Mutations in a minibinder against a phosphotyrosine protein phosphatase I domain

The target is a phosphotyrosine protein phosphatase I domain-containing protein from unclassified Candidatus Rokubacteria.

Target sequence: MNFLFVCTGNVSRSPAAEAVFQDLTSGRYGIRSAGISRFCPRPLSRDDVGWADVVAVMEGDHRAFIVERWPDAASKVRVLEIEDRYHRHDPVLLRLLEAKLGTLLAEIEGGGMIGT

Starting binder sequence: SVIVTARGEEHEFDIRDARNLRRSIRRIVRRLDPRVGRAVRRVTVLRLTRMAIIVFDDANGRPIGEVIVNDGPRDPGVQVVFPDRRIVLPAQ

Modelled complex:
């Protein structure tokens, strides 16, 4: 199962999400991060969206960007609601990510809970 | 609106006004890098809820940079992004 984390610039929120999720999952899942800026370190591509089973974005505007370009991806997009105001290593960001990604992980691992 | 200062000059960006965004992009890019400013041929504007992304291309359709306008509640500002550098301008 493959997870893609998306923010605007791919320098703070999505790399931090990638690192936090890698740690939470002990490397059990495929993980990538990307940005919607064309000139960021890793610009979001169609290949990334197709590769991902879950696309976790930081804000509603990131979802809007993805759905406009790739409407069939809408069902796999989750919005974490994390504002663009943190340095990558900010302890507040990391704690927020741990909480929100922990919830996301529980939903995904428990999403087949029908009959369990 | 988002108002920033670039090299002593004020620039206003209104996410709700595509004509303003197109004019302000050309002006700020010319101010920050006159060579890139002279090369801009086409400007493509994507307006989102609290953000606008504006990509500018040369005469051959090659993207030569972008401007990201953030009109969010905490850190409004403008980023001017070229292939080799990024300039971050906080809102006034």
């Amino acid at each position: 199962m493959n997870f893609l984390f998306v923010c605007t610039g791919n320098v703070s929120r999505s790399p931090a999400a990638e690192a936090v999720f890698q740690d939470l999952t002990s490397g059990r899942y495929g993980i990538r991060s990307a940005g919607i800026s064309r000139f960021c370190p890793r610009p979001l591509s169609r290949d990334d969206v197709g590769w991902a089973d879950v696309v976790a974005v930081m804000e509603g505007d990131h979802r809007a960007f993805i759905v406009e370009r790739w409407p069939d991806a809408a069902s796999k997009v989750r919005v974490l609601e994390i504002e663009d105001r943190y340095h990558r290593h900010d302890p507040v960001l990391l704690r927020l990510l741990e909480a929100k990604l922990g919830t996301l992980l529980a939903e995904i691992e428990g999403g087949g809970m029908i009959g369990t | 609106s988002v108002i920033v200062t670039a090299r002593g000059e004020e620039h206003e960006f209104d996410i709700r006004d595509a004509r303003n965004l197109r004019r302000s992009i050309r002006r700020i890019v010319r101010r920050l890098d006159p060579r890139v400013g002279r090369a801009v041929r086409r400007v493509t504007v994507l307006r989102l809820t609290r953000m606008a992304i504006i990509v500018f291309d040369d005469a051959n359709g090659r993207p030569i940079g972008e401007v990201i306008v953030n009109d969010g509640p905490r850190d409004p500002g403008v980023q001017v992004v070229f292939p080799d550098r990024r300039i971050v301008l906080p809102a006034q």

All structures and binding outcomes described here are computed by a model, and none is measured.

1. What happens when the starting binder, the first parent sequence, takes the mutation Glu66→Leu? Prediction: The modelled interaction gets much weaker, and the parent sequence stays. From its strand, Glu66 hydrogen bonds to the target's Ser37 and the backbone of Arg38, while resting against Ser37 and Phe39. The variant cannot be placed reliably on the target. Leucine's side chain forms no hydrogen bonds, so the likely cause is the loss of a polar anchor on this target loop.

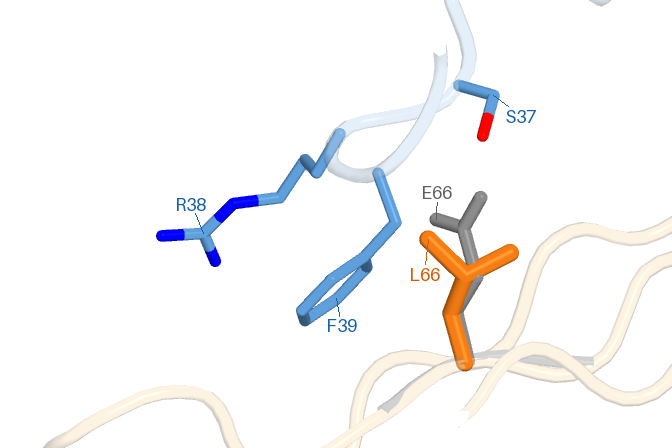
Glu66→Leu overlaid on the parent's pose, with the old side chain gray, the new one orange and target Ser37, Arg38 and Phe39 blue. The close-ups each come from a single predicted structure, whose polar contacts are dashed; the text counts only contacts that most of the models share.

2. How does the binder fare with Leu46→Arg, Met51→Gln and Pro63→Val together? Prediction: A far weaker modelled interaction results, and none of the three is kept. In the parent sequence, Leu46 lies against target Phe65 and Glu68, Pro63 meets target Arg38, and Met51 only grazes the surface. The variant has no dependable bound structure. Making two nonpolar side chains polar or loosening a proline loop could each be responsible.

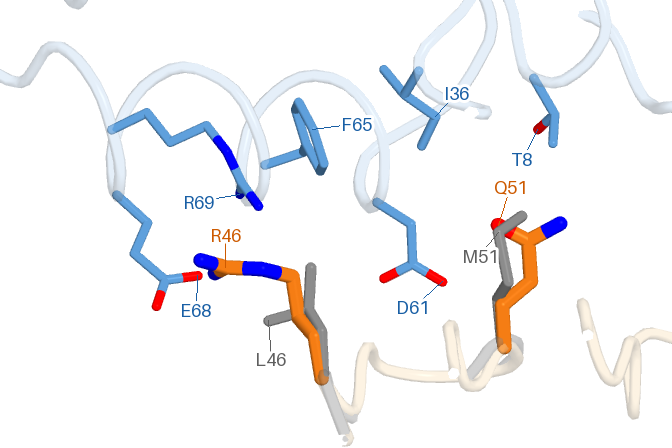
Leu46→Arg and Met51→Gln overlaid on the parent's pose, near target Thr8, Ile36, Asp61, Phe65 and Glu68.

3. What do Met51→His, Glu66→Asn and Asp75→Thr do to the binder? Prediction: They weaken the modelled interaction greatly and are dropped. The binder's Met51 and Asp75 make only marginal contact beforehand, and the variant's position on the target is uncertain. Asparagine can hydrogen bond, but it is shorter than glutamate and uncharged, so it may fail to hold target Ser37 and Arg38. That reading fits trial 1, although the other mutations may contribute.

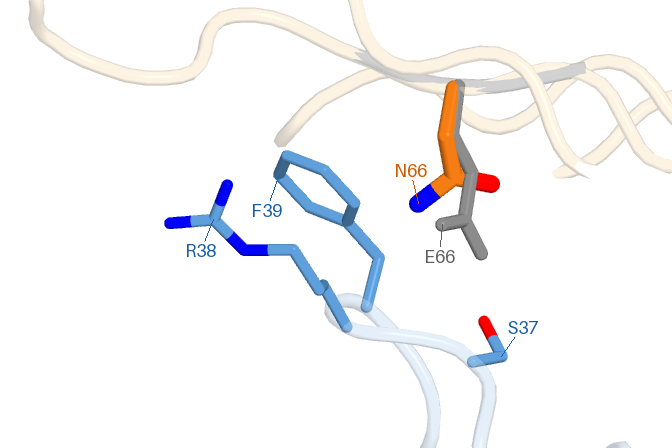
Glu66→Asn overlaid on the parent's pose, beside target Ser37, Arg38 and Phe39.

4. What follows from Gly77→His alone, in a binder strand? Prediction: The modelled interaction gets much stronger, and this variant becomes the parent sequence. Glycine has no lasting contact with the target, whereas histidine lies against target Asp84 and hydrogen bonds to it. Elsewhere, binder Asp75 gains a salt bridge to target Arg85, and binder Pro63 reaches target Phe39. The ring probably helps by filling unused space with a polar partner for the carboxylate.

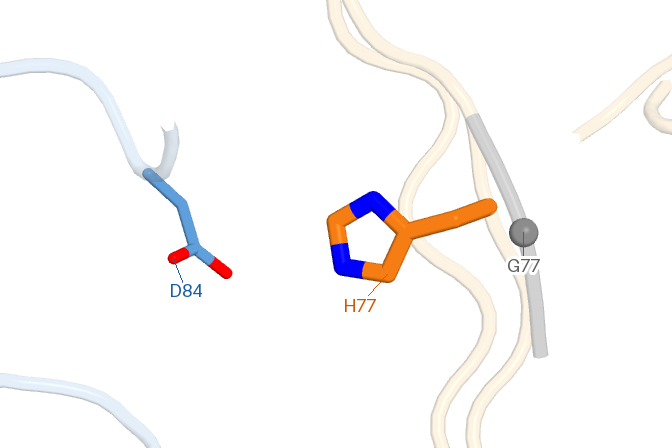
Gly77→His in close-up with target Asp84.

5. With His77 in place, how does the binder respond to Leu48→Met, Glu66→Val and Pro73→Ile? Prediction: The modelled interaction weakens sharply, leaving the parent sequence as it is. Before the change, Leu48 rests on target Asp61 and Pro73 just brushes target Glu83; afterwards, no trustworthy pose emerges. Valine cannot supply the hydrogen bonds of Glu66 to target Ser37 and Arg38, which makes it the leading suspect among the three.

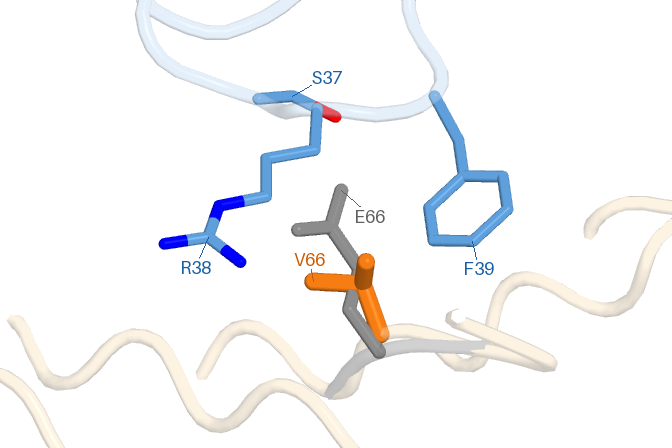
Glu66→Val overlaid on the parent's pose, with target Ser37, Arg38 and Phe39.

6. What is the effect of pairing Leu46→Tyr with Leu48→Asn in the binder? Prediction: The pair makes the modelled interaction much weaker and is not retained. In the parent sequence, Leu46 contacts target Phe65 and Leu48 contacts target Asp61, both on a helix. A bulkier ring and a small polar amide may fit that helix poorly together, but the variant's placement is too doubtful to show how.

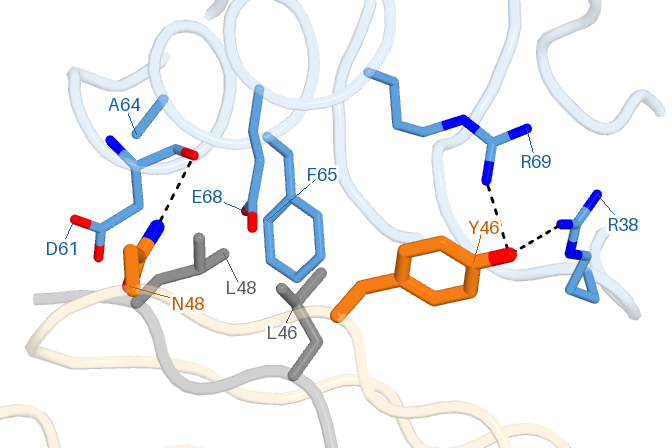
Leu46→Tyr and Leu48→Asn with target residues including Asp61, Ala64, Phe65 and Glu68.

7. What comes of the binder mutations Asp75→Ser and Val81→Trp? Prediction: A much stronger modelled interaction follows, and both enter the parent sequence. Val81 touches only Phe39 of the target, while tryptophan spreads from the same strand position across Gly9, Ser37, Phe39, Cys40 and Pro41. Ser75 stays against target Arg85 but gives up the salt bridge. Binder Ile68 also gains contact with target Ser37, and binder Asn70 a hydrogen bond to target Glu59. The broad indole ring plausibly drives the gain, though neither mutation is tested alone.

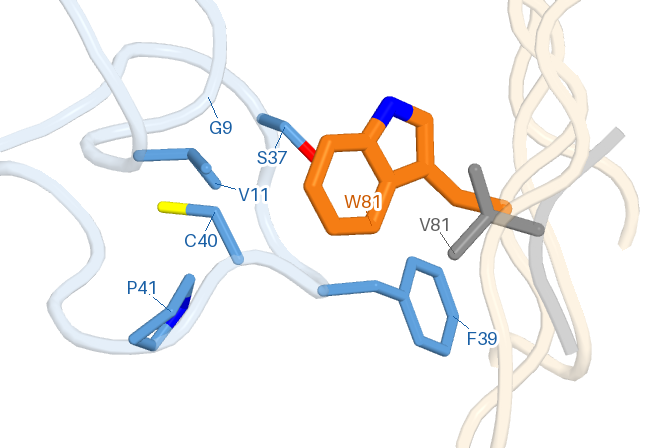
Val81→Trp among target Gly9, Val11, Ser37, Phe39, Cys40 and Pro41.

8. How do Arg74→Asn, Pro83→Phe and Arg86→Met affect the binder? Prediction: The modelled interaction gets weaker, so the parent sequence stands. Asn74 trades a salt bridge with target Glu83 for a hydrogen bond, while removing a positive charge near target Arg85. Binder Phe83 meets target Phe39 just as proline does, and binder Met86 loses the arginine's contact with target Val11. The lost salt bridge and packing may outweigh any relief from charge repulsion.

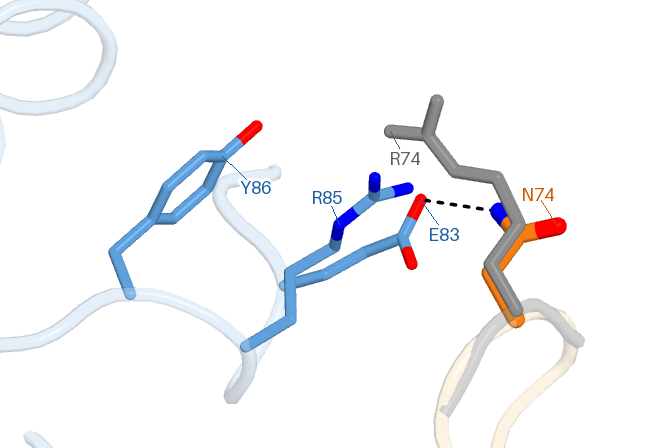
Arg74→Asn beside target Glu83, Arg85 and Tyr86.

9. What if the binder takes three acidic residues, through Thr5→Glu, Val55→Asp and Gln79→Glu? Prediction: The modelled interaction stays about the same, and the set is not adopted. Binder Asp55 and Asp57 both form salt bridges with target Arg38, which also gains a backbone hydrogen bond with binder Phe56. Glu79, however, replaces glutamine's hydrogen bond to target Asp84 with two negative charges close together. Position 5 stays out of contact. The gains and the penalty might cancel, or each might simply be small.

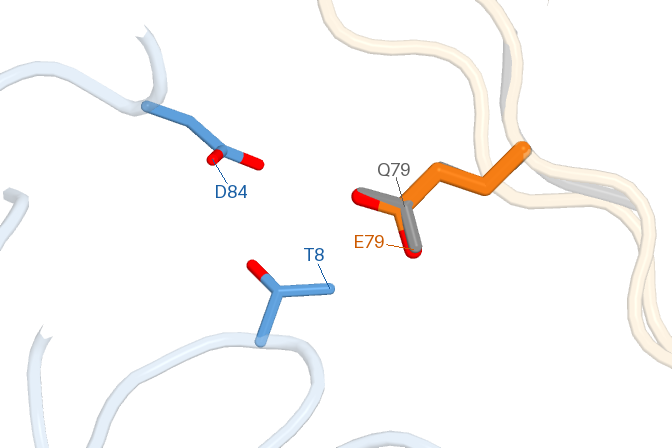
Gln79→Glu with target Thr8 and Asp84.

10. Where do Ile25→Ala, Leu48→Lys and Ser75→Ala take the binder? Prediction: The modelled interaction gets stronger, and all three join the parent sequence. Lys48 keeps the leucine's contacts with target Asp61 and Ala64, adds Phe65 and forms a salt bridge with Glu68. A long hydrocarbon stem with a positive tip seems suited to this partly nonpolar, partly acidic helix, though the credit cannot be separated. Ala75 still meets target Arg85, and helical position 25 makes no steady contact. Binder Met51 now settles against target His62 and Phe65 as binder Leu46 eases off Phe65. Binder Glu66 exchanges its packing against target Ser37 for a salt bridge with Arg38.

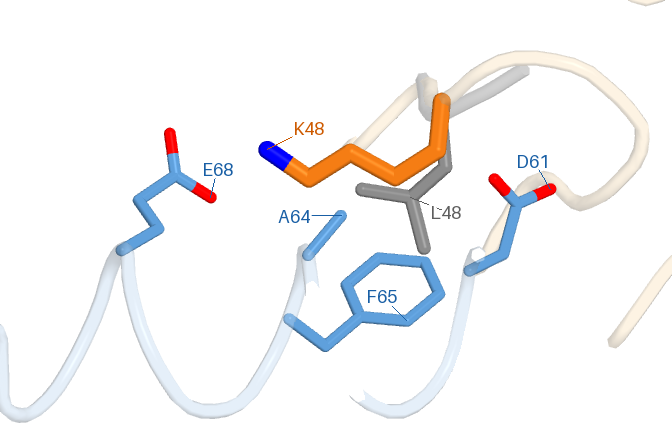
Leu48→Lys with target Asp61, Ala64, Phe65 and Glu68.

11. What happens with Pro63→Tyr, Asn70→Lys and Gln79→Ile in the binder? Prediction: The modelled interaction becomes far weaker, and the parent sequence is unchanged. Pro63 normally sits against target Arg38 and Phe39, while Asn70 and Gln79 hydrogen bond to target Glu59 and Asp84, respectively. No reliable complex is available for the variant. Isoleucine cannot keep the glutamine's bond, and tyrosine or lysine may be too large for its site.

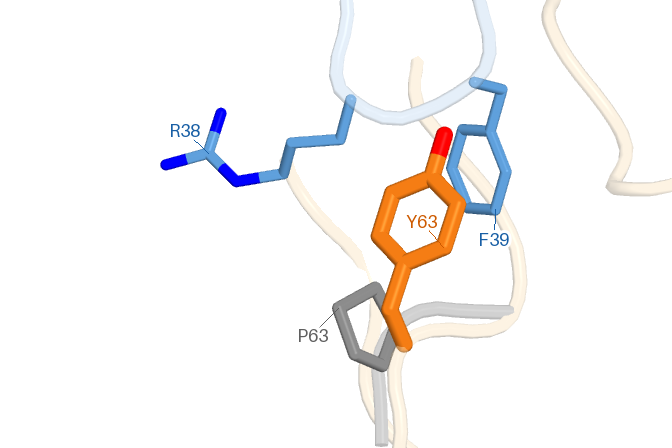
Pro63→Tyr overlaid on the parent's pose, next to target Arg38 and Phe39.

12. How does a binder carrying Lys48→Leu, Thr49→Leu and Trp81→Glu compare? Prediction: Its modelled interaction is weaker, and it is set aside. Leu48 still covers the target helix but loses the salt bridge to Glu68. Leu49 preserves the backbone hydrogen bond to target Asp61 and adds contact with Gly60. Glu81 retains only target Phe39, giving up Gly9, Ser37 and Cys40. The surrounding shifts seen in trial 10 also reverse. Lost charge pairing and reduced coverage probably both count.

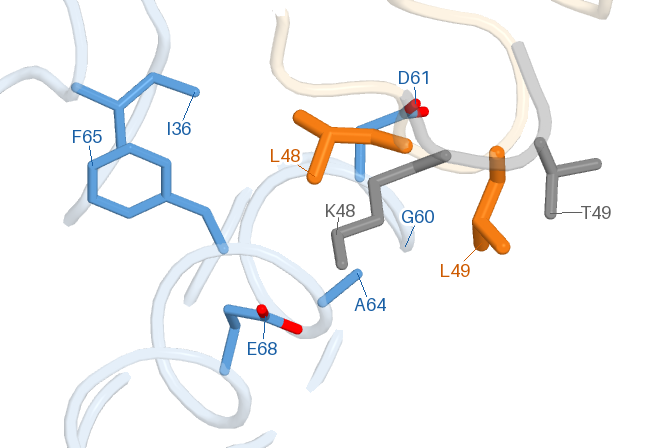
Lys48→Leu and Thr49→Leu with target Ile36, Gly60, Asp61, Ala64, Phe65 and Glu68.

13. What do the binder loop mutations Lys48→Arg, Pro63→Tyr and Ala75→Thr bring? Prediction: The modelled interaction gets much weaker, and none is carried forward. Arg48 reproduces the lysine's contacts, including the salt bridge to target Glu68. Tyr63 and Thr75 keep the earlier packing and add hydrogen bonds to target Arg38 and Arg85, respectively. These contacts do not explain the result, although Pro63 is also replaced in trials 2 and 11, hinting that its rigid backbone matters.

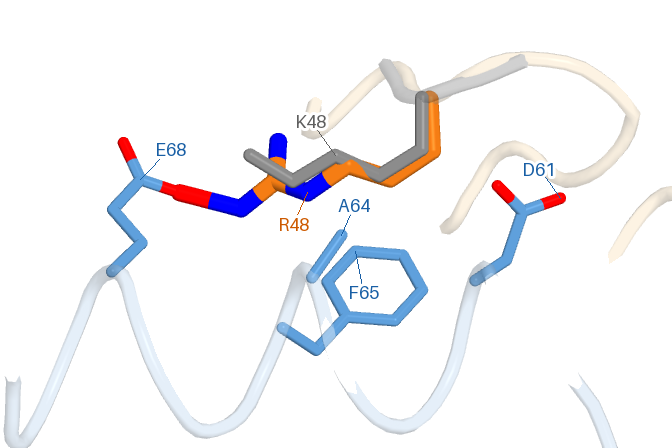
Lys48→Arg alongside target Asp61, Ala64, Phe65 and Glu68.

14. What results when Thr49→Asp accompanies Trp81→Glu in the binder? Prediction: The two weaken the modelled interaction, so the parent sequence remains. Asp49 holds the backbone hydrogen bond to target Asp61 but brings a like charge near it. Glu81 again shrinks the tryptophan's footprint to target Phe39. Binder Glu66 also loses its salt bridge to target Arg38, and binder Gln79 its hydrogen bond to target Asp84. The overlap with trial 12 points toward the loss of tryptophan without isolating it.

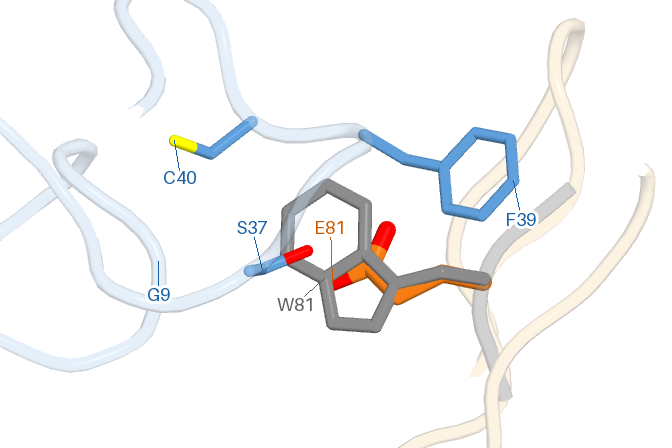
Trp81→Glu with target Gly9, Ser37, Phe39 and Cys40.

15. How does the binder respond to Leu46→Trp, Lys48→Asn and Arg74→His? Prediction: There is little change in the modelled interaction, and the parent sequence is kept. Where Leu46 only skims the target, Trp46 covers its Asp61, Ala64 and Phe65 and hydrogen bonds to Glu68. Asn48 loses the salt bridge to target Glu68 but hydrogen bonds to Asp61. His74 remains against target Glu83 and Arg85 without the arginine's charge conflict. Tryptophan may be taking over the lysine's role on the helix.

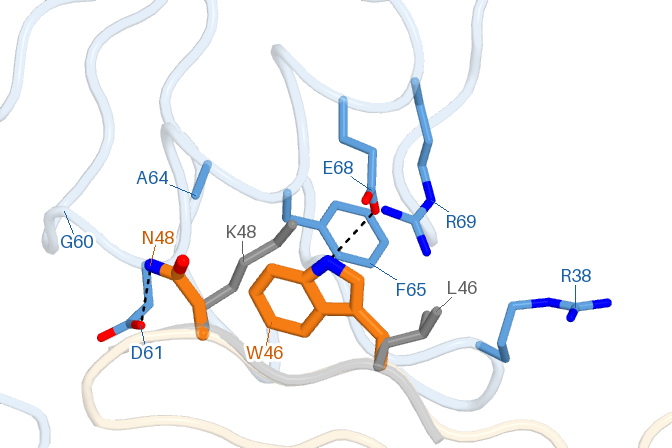
Lys48→Asn and Leu46→Trp with target residues including Asp61, Ala64, Phe65 and Glu68.

16. What does Val55→Asp do on its own, in a binder strand? Prediction: The modelled interaction holds roughly level, and valine stays. Asp55 keeps the contact with target Arg38 and adds a salt bridge to it, while binder Asp57 gains one too. As in trial 9, the extra charge pairs bring no clear benefit, perhaps because stripping water from the charged groups costs about as much as pairing them returns.

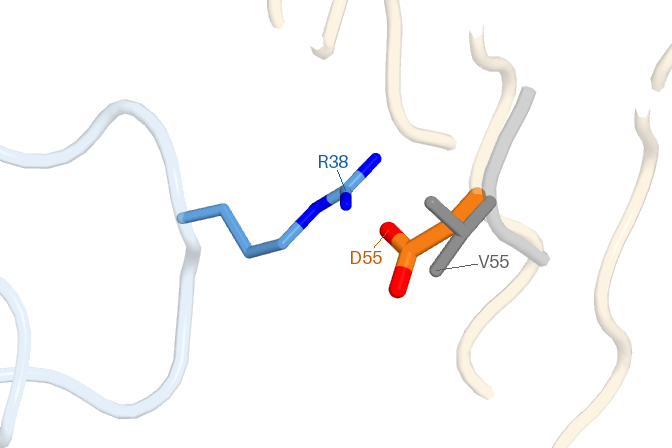
Val55→Asp next to target Arg38.

The best design overall is the parent sequence established in trial 10, whose modelled interaction is much stronger than that of the start. It carries Ile25→Ala, Leu48→Lys, Asp75→Ala (by way of serine), Gly77→His and Val81→Trp, and its interface is predicted with confidence.

Final binder sequence: SVIVTARGEEHEFDIRDARNLRRSARRIVRRLDPRVGRAVRRVTVLRKTRMAIIVFDDANGRPIGEVIVNDGPRAPHVQVWFPDRRIVLPAQ

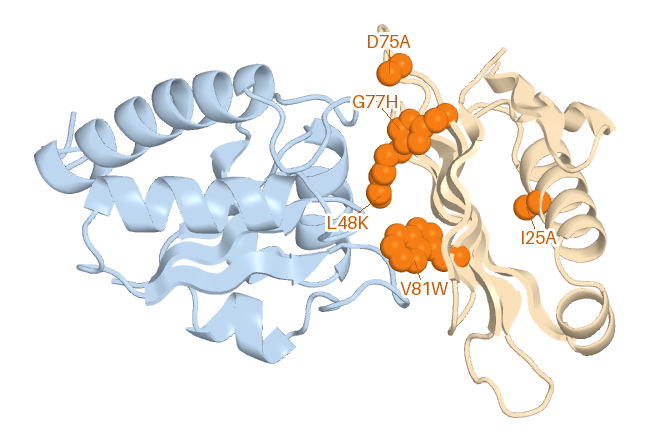
The whole final complex, with the target pale blue, the binder pale orange and side chains that differ from the start as orange spheres.

What does this target want from a binder? At the target loop from Ser37 to Cys40, the predictions favor glutamate at binder position 66 for hydrogen bonding, a broad aromatic ring at 81 and proline at 63. At target Asp84 they favor hydrogen bond donors: binder His77, the only gain traced to a single mutation, with Gln79 beside it. Along the target helix from Asp61 to Glu68, they favor nonpolar packing combined with a partner for Glu68. Binder Lys48 supplies both, supported by the packing of Met51 and by backbone hydrogen bonds from positions 49 to 51 to target Asp61.

The predictions argue against nonpolar or shorter neutral residues at binder position 66. With less certainty, since these mutations come in groups, they also disfavor replacing Pro63 or exchanging Trp81 for glutamate. Extra salt bridges to target Arg38 from binder positions 55 and 57 offer no clear predicted gain, so an added polar contact is not enough to expect tighter binding.